# Reading a minibinder interface on an AlpA family regulator

An arginine in a loop, right beside a lysine, marks the binding site on this target, an AlpA family transcriptional regulator from Desulfovibrio. Every structure and binding effect described here comes from computation, and none is a laboratory measurement.

Target sequence: MYQERQERLIRAPEFMELLGIKKSKFYAAKKEGKIPSPVSLTKRSKAWPASTVERVIEDIKSGQLSL

Starting 88-residue minibinder: SPPPSPAEQRELEKLDELILAEPVDEAEFEVDEIEKKRAAGGEAAEEAAREARKLRRKAERMLRDAEAMGRRGEKYARKLREILRRLQ

Backbone model:
């Protein structure tokens, strides 16, 4: 319990900023399955674990993923 | 620690309204996609009709939340009313 992993949750605007893309491309990529499904932060908000965001960025850097 | 000042309270309220910004942005994308599918006809239009019913219910809930925020939510309420008109 006191050893719980400290991983922040990243919401869509920050994720877009880290990817360098705007919202229409982001949501299109999400619909195409290129951006993984988020977790529910509240009943009206979604977020991604930082590890998920980092993996997406690494896949883009390696050429394995194109948005 | 002391309670937030009036200025800090206003900043916290602005942060609360940003929670609506993200779902409204996604809903705007979704209604654009629904309109494209409607124009394509056939099975795409049938899918669009199902998606429109789901998005309409979601947008109606979000509109109630935006209206409950009063003046702070009016920007989002206007966007959601437009989304609902486009879904008709």

That arginine is Arg44. The target's Arg11 and Lys46 lie in strands, while Lys23, Tyr27, Lys30 and Lys31 line a helix. Each candidate adds binder mutations to the current lead, initially the starting design, and they carry forward only if it takes the lead.

## The target's loop and strands

What does p.Ile19Ala + p.Glu28Gln do?

Prediction: The pair is expected to be harmless but no improvement, so the lead stays. Ala19 rests against target Arg44, which isoleucine only grazes, while binder position 28 has no lasting contact either way.

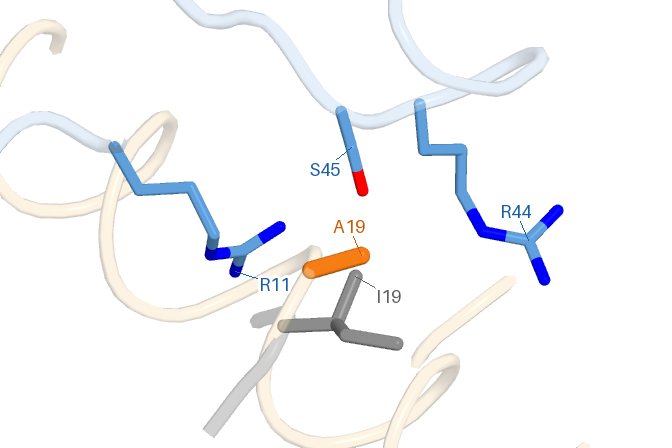
Mutation p.Ile19Ala, with the old side chain gray, the new one orange, and target Arg11, Arg44 and Ser45 blue. Dashes in these pictures mark polar contacts in a single prediction; the text counts only contacts that most of the models share.

How does p.Glu22Tyr + p.Asp65Glu fare?

Prediction: Computed affinity falls sharply. The original acids form salt bridges with target Arg11 and Arg44, respectively. Disturbing these may be costly, but the candidate cannot be placed reliably, so its contacts are unknown.

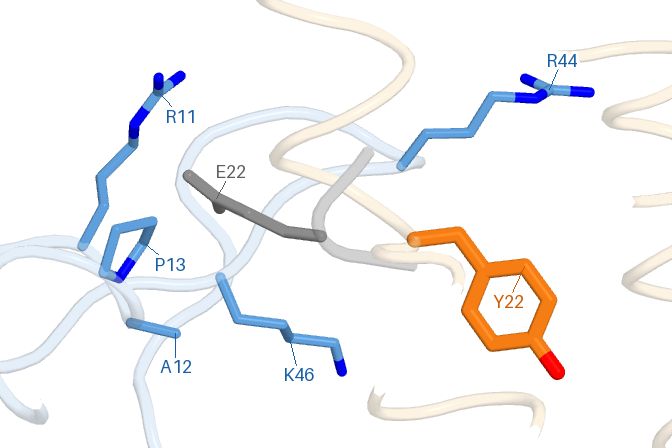
Mutation p.Glu22Tyr, overlaid on the earlier pose, with target Arg11 and Pro13.

What follows from p.Ser1Gly + p.Arg61Asn?

Prediction: It is expected to stabilize the complex and becomes the current lead. Binder Arg61 sits near target Arg44, so a neutral replacement plausibly relieves repulsion. Asn61 makes a backbone hydrogen bond to that arginine, and binder Met62 now meets it too. Position 1 stays unengaged.

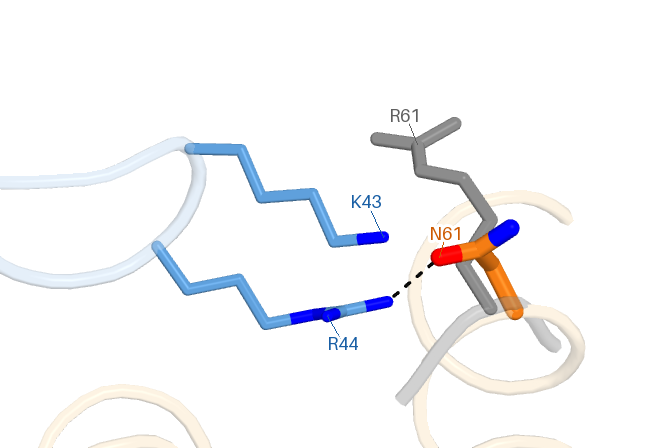
Mutation p.Arg61Asn beside target Lys43 and Arg44.

And p.Ile19Leu + p.Asp65Val?

Prediction: The pair is modelled as very harmful, with no dependable binding arrangement. Valine cannot keep Asp65's salt bridges to target Lys43 and Arg44, probably a greater loss than altering the marginal contact at position 19.

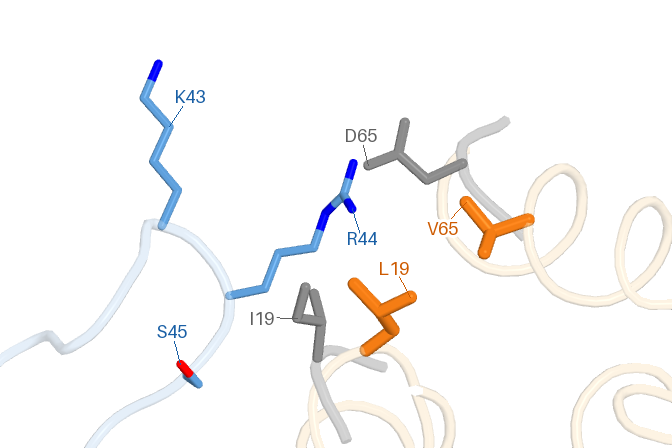
Mutations p.Ile19Leu + p.Asp65Val with target Lys43, Arg44 and Ser45.

## The target's helix

What happens with p.Phe29Met + p.Lys37Tyr?

Prediction: Modelled affinity falls steeply, and the binder's placement becomes uncertain. Removing Lys37 should ease repulsion from target Lys31, but losing the Phe29 ring against target Tyr27 and Ala28 may outweigh that.

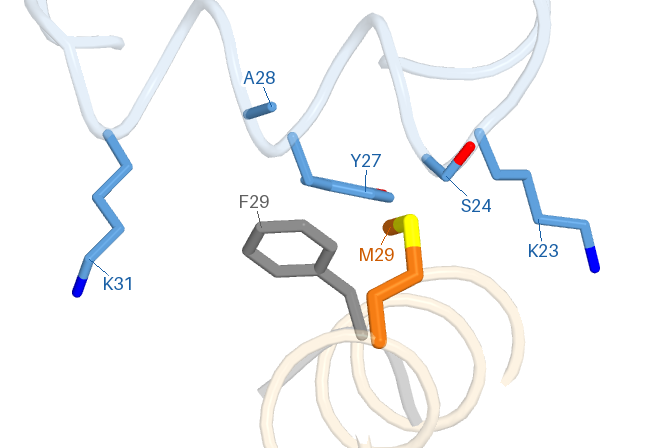
Mutation p.Phe29Met, overlaid on the earlier pose, with target Tyr27 and Ala28.

## Around the target's Thr42, Lys43 and Arg44

What is the effect of p.Asp16Glu + p.Asn61Glu?

Prediction: Computed affinity rises, making this the current lead. Glu61 trades the backbone bond to target Arg44 for a salt bridge with neighbouring Lys43, suggesting that acid suits this positive loop. Position 16 makes no steady contact, but binder Glu17, Ile19 and Glu26 gain polar links to target Arg11, Arg44 and Lys46, respectively.

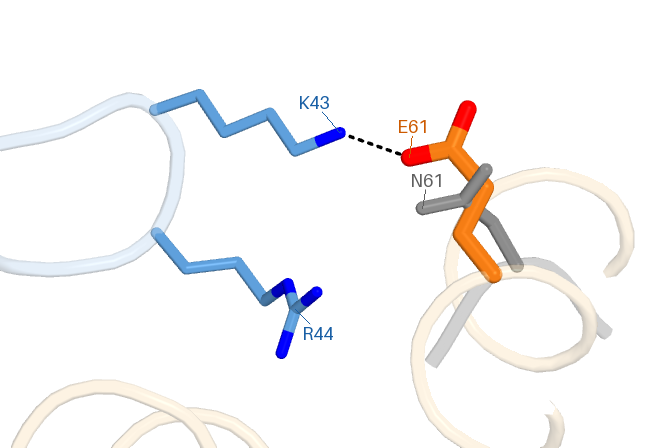
Mutation p.Asn61Glu near target Lys43 and Arg44.

How about p.Ile19Asp + p.Glu26Val?

Prediction: The pair is expected to destabilize the complex. Asp19 engages the target loop from Thr42 to Arg44. Val26 still touches target Tyr27 but gives up salt bridges to Lys30 and Lys46, which may cost more than Asp19 offers.

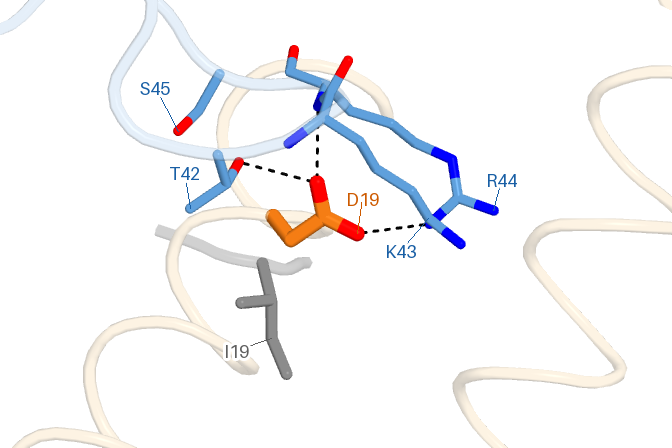
Mutation p.Ile19Asp with target Thr42, Lys43 and Arg44.

What does p.Lys14Gln + p.Ile19Asp do?

Prediction: It is modelled as helpful and takes the lead. Asp19 keeps isoleucine's backbone bond to target Arg44, adding a salt bridge there and hydrogen bonds to Thr42 and the loop backbone. Gln14 loses only a faint touch on target Arg11. The gains apparently outweigh salt bridges lost elsewhere, and the comparison implicates Val26 in the previous candidate.

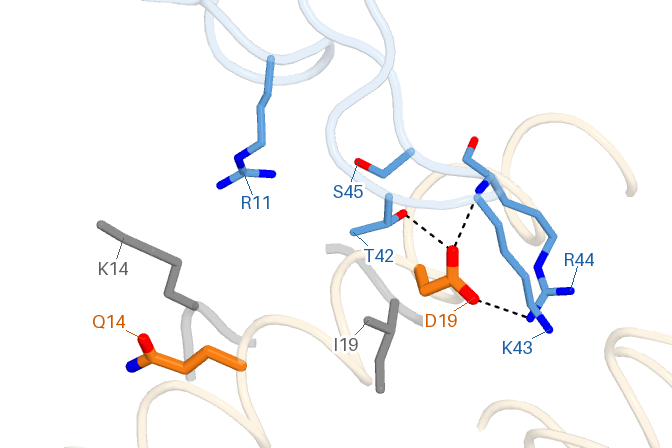
Mutations p.Lys14Gln + p.Ile19Asp with target Arg11, Thr42 and Arg44.

What comes of p.Pro23Gln + p.Tyr76Gln?

Prediction: Expected affinity falls a long way. Gln23 lies against target Arg44 as proline does, but binder Asp19 shifts from target Thr42 toward Arg11 and Ser45. Proline may help position that aspartate, although position 76, off the interface, could matter through the fold.

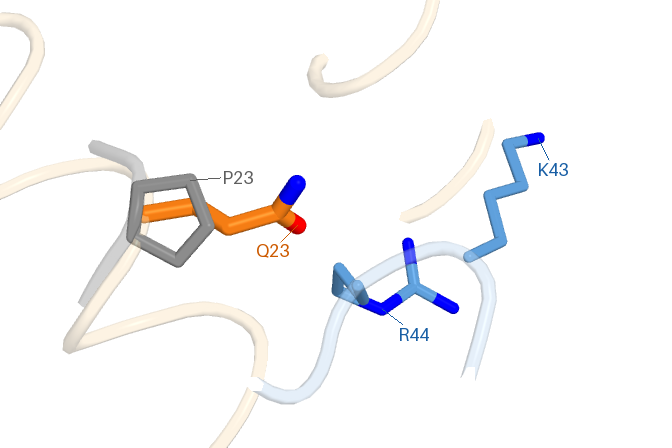
Mutation p.Pro23Gln beside target Lys43 and Arg44.

## Across the target's helix, loop and strands

How does p.Phe29Tyr + p.Glu61Asp compare?

Prediction: Computed affinity is essentially unchanged, and the lead stays. Tyr29 preserves ring packing on target Tyr27 and Ala28 and also reaches Ser24. Asp61 forms a salt bridge with target Arg44, which Glu61 now only brushes. The added contacts bring no evident gain.

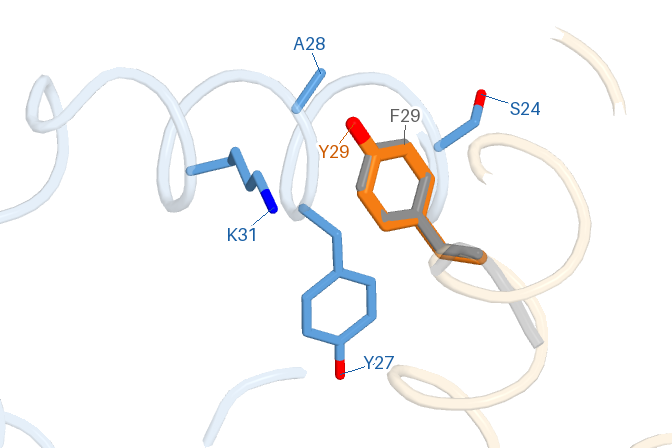
Mutation p.Phe29Tyr with target Ser24, Tyr27 and Ala28.

What about p.Pro23Gln + p.Lys58Glu?

Prediction: The combination is expected to be harmful. Gln23 adds a hydrogen bond to target Arg44, yet binder Asp19 again loses its bonds to Thr42 and the loop backbone. Position 58 stays out of contact. Seeing this shift twice points to proline's removal as its cause.

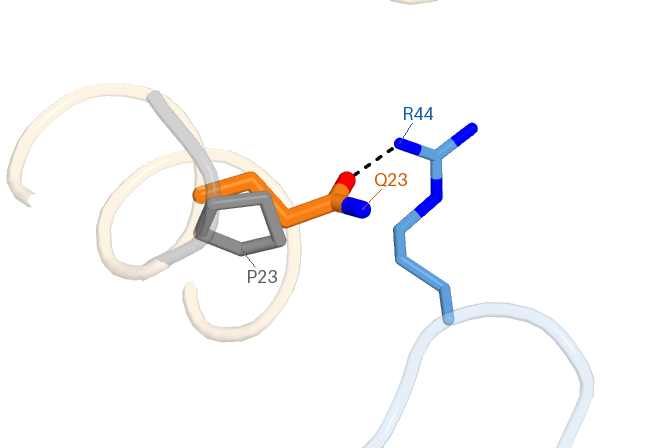
Mutation p.Pro23Gln next to target Arg44.

Does p.Leu18Glu + p.Lys54Glu change anything?

Prediction: Modelled affinity falls. Leu18 nestles against target Arg11, whereas Glu18 hardly reaches it despite the opposite charge, and position 54 holds no contact. Arginine also offers a hydrocarbon stem, which leucine may exploit.

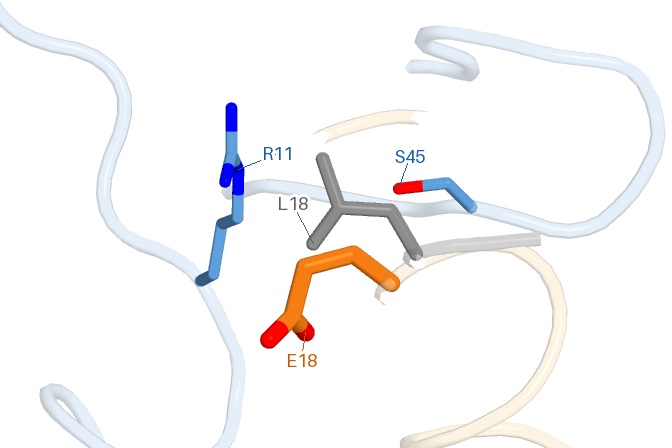
Mutation p.Leu18Glu with target Arg11 and Ser45.

And p.Leu18Glu + p.Tyr76Gln?

Prediction: This pair is also expected to destabilize the complex. Packing against target Arg11 fades again, and binder Glu51 loses its salt bridge to target Lys31. The shared Glu18 is a likely contributor, though it is never tested alone.

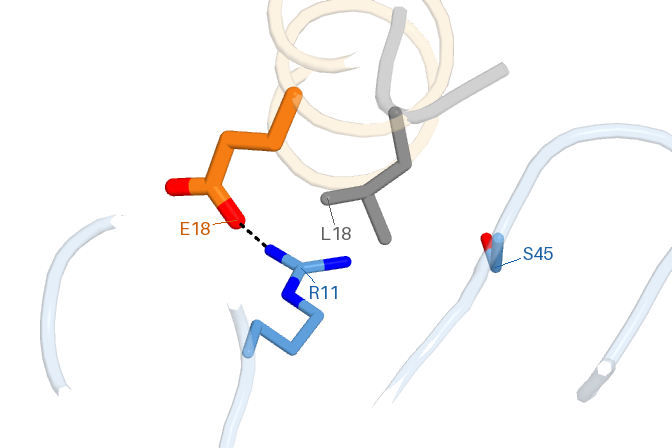
Mutation p.Leu18Glu near target Arg11 and Ser45.

What results from p.Phe29Met + p.Met62Glu?

Prediction: Computed affinity falls drastically, and no trustworthy pose emerges. In the current lead, Phe29 covers target Tyr27 and Ala28 while Met62 leans on target Arg44. Both Met29 candidates fare badly, suggesting that a flexible chain substitutes poorly for a ring.

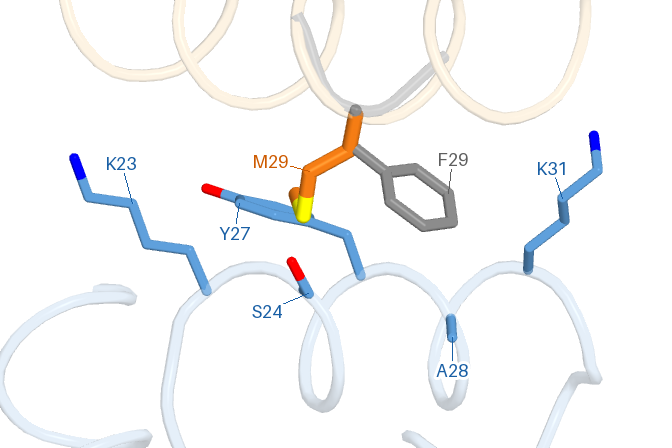
Mutation p.Phe29Met, superimposed on the earlier pose, with target Tyr27 and Ala28.

How does the complex respond to p.Pro23Tyr + p.Glu26Trp?

Prediction: Strong destabilization is expected. Tyr23 loses proline's contact with target Arg44, and binder Asp19 again leaves target Thr42. Trp26 still meets target Tyr27 but has no charge to pair with Lys30.

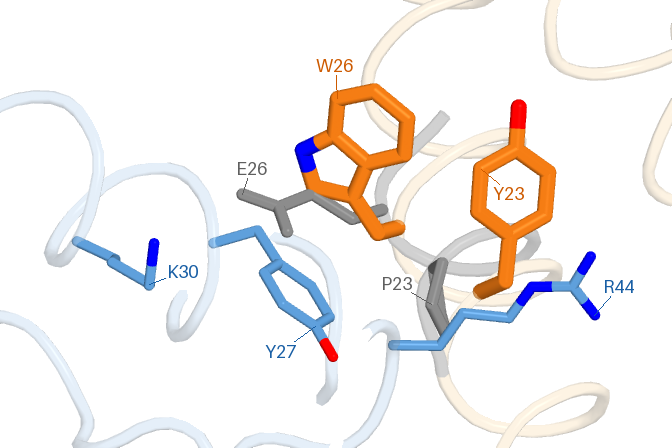
Mutations p.Pro23Tyr + p.Glu26Trp with target Tyr27, Lys30 and Arg44.

What does p.Glu22Ala + p.Glu61Arg bring?

Prediction: It is modelled as severely harmful. Ala22 makes a backbone bond to target Tyr27 but abandons the Arg11 salt bridge and Pro13 packing. Binder Arg61 finds no steady partner, and its positive charge probably suits the basic loop poorly.

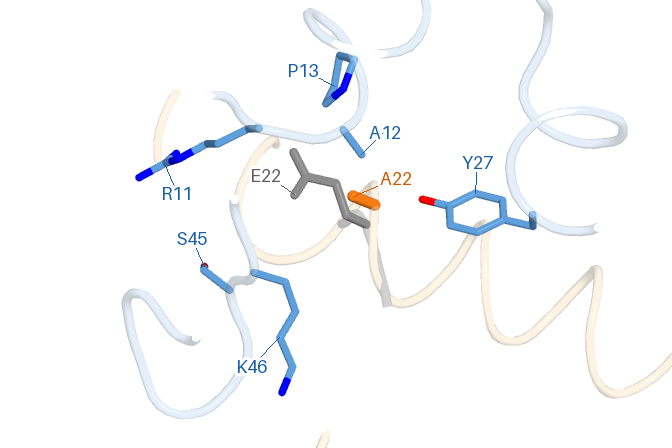
Mutation p.Glu22Ala with target Arg11, Pro13 and Tyr27.

Where does p.Leu18Thr + p.Glu26Ile leave the design?

Prediction: Expected affinity falls sharply. Thr18 replaces packing on target Arg11 with a hydrogen bond, and Ile26 retains target Tyr27 but loses Lys30. Binder Glu22 and Glu51 also lose their salt bridges, so weakened charge pairing is a plausible explanation.

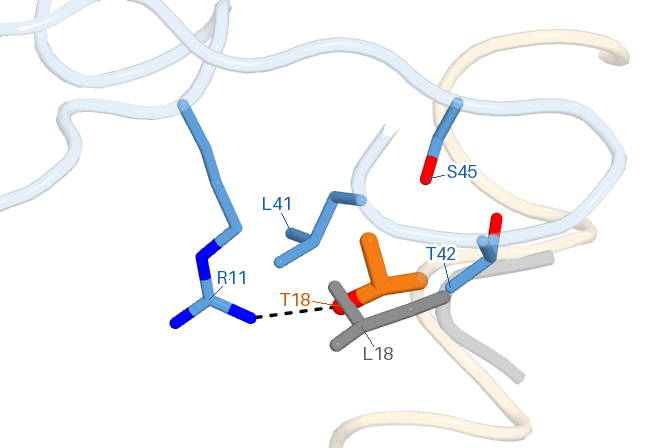
Mutation p.Leu18Thr with target Arg11, Thr42 and Ser45.

What happens with p.Asp25Tyr + p.Phe29Tyr?

Prediction: The pair is computed to destabilize the complex greatly. Tyr25 spreads over target Met16, Lys23 and Tyr27 but forfeits the Lys23 salt bridge, while binder Glu22 loses its bridge to target Arg11. Since Tyr29 is tolerated in an earlier candidate, Tyr25 is the likelier cause.

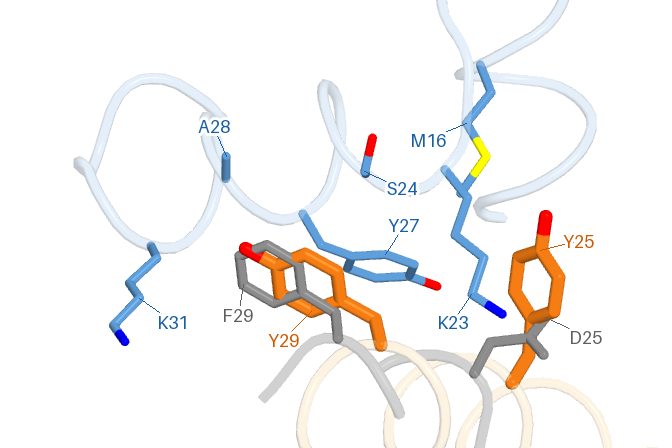
Mutations p.Asp25Tyr + p.Phe29Tyr with target Met16, Lys23 and Tyr27.

How does p.Asp19Glu + p.Glu26Asp fare?

Prediction: Modelled affinity falls, although both charges are preserved. The longer Glu19 keeps a salt bridge to target Arg44 but loses Thr42. The shorter Asp26 hydrogen-bonds to target Tyr27 and no longer pairs with Lys30. Reach seems to matter alongside charge.

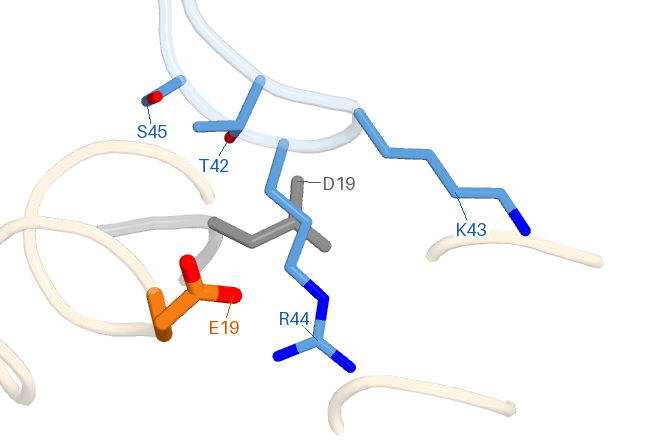
Mutation p.Asp19Glu with target Thr42, Lys43 and Arg44.

## The whole interface

The best design is the lead established by p.Lys14Gln + p.Ile19Asp, with predicted affinity far above the start. Altogether it carries p.Ser1Gly + p.Lys14Gln + p.Asp16Glu + p.Ile19Asp + p.Arg61Glu, and its interface is modelled with confidence.

Final sequence: GPPPSPAEQRELEQLEELDLAEPVDEAEFEVDEIEKKRAAGGEAAEEAAREARKLRRKAEEMLRDAEAMGRRGEKYARKLREILRRLQ

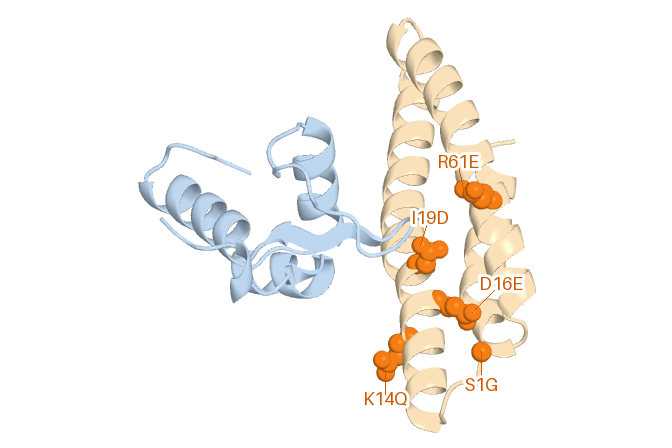
The final complex, with the target pale blue, the binder pale orange and side chains that differ from the start as orange spheres.

The predictions favor a binder that meets this positive surface with well-placed acids. On its first helix, these are Asp19 for target Thr42 and Arg44, Glu22 for Arg11, Asp25 for Lys23 and Glu26 for Lys30. On its second, Glu51 pairs with target Lys31 and Asp65 with Lys43 and Arg44, while either acid appears acceptable at position 61.

They also favor nonpolar support: binder Leu18 against target Arg11, Pro23 and Met62 against Arg44, and an aromatic ring at 29 against Tyr27 and Ala28. Because mutations come in pairs, these individual preferences remain inferences. The changes to avoid appear to be arginine at 61, replacing Leu18, Pro23 or the ring at 29, exchanging salt-bridging acids for hydrophobic side chains, and assuming that aspartate and glutamate are interchangeable everywhere.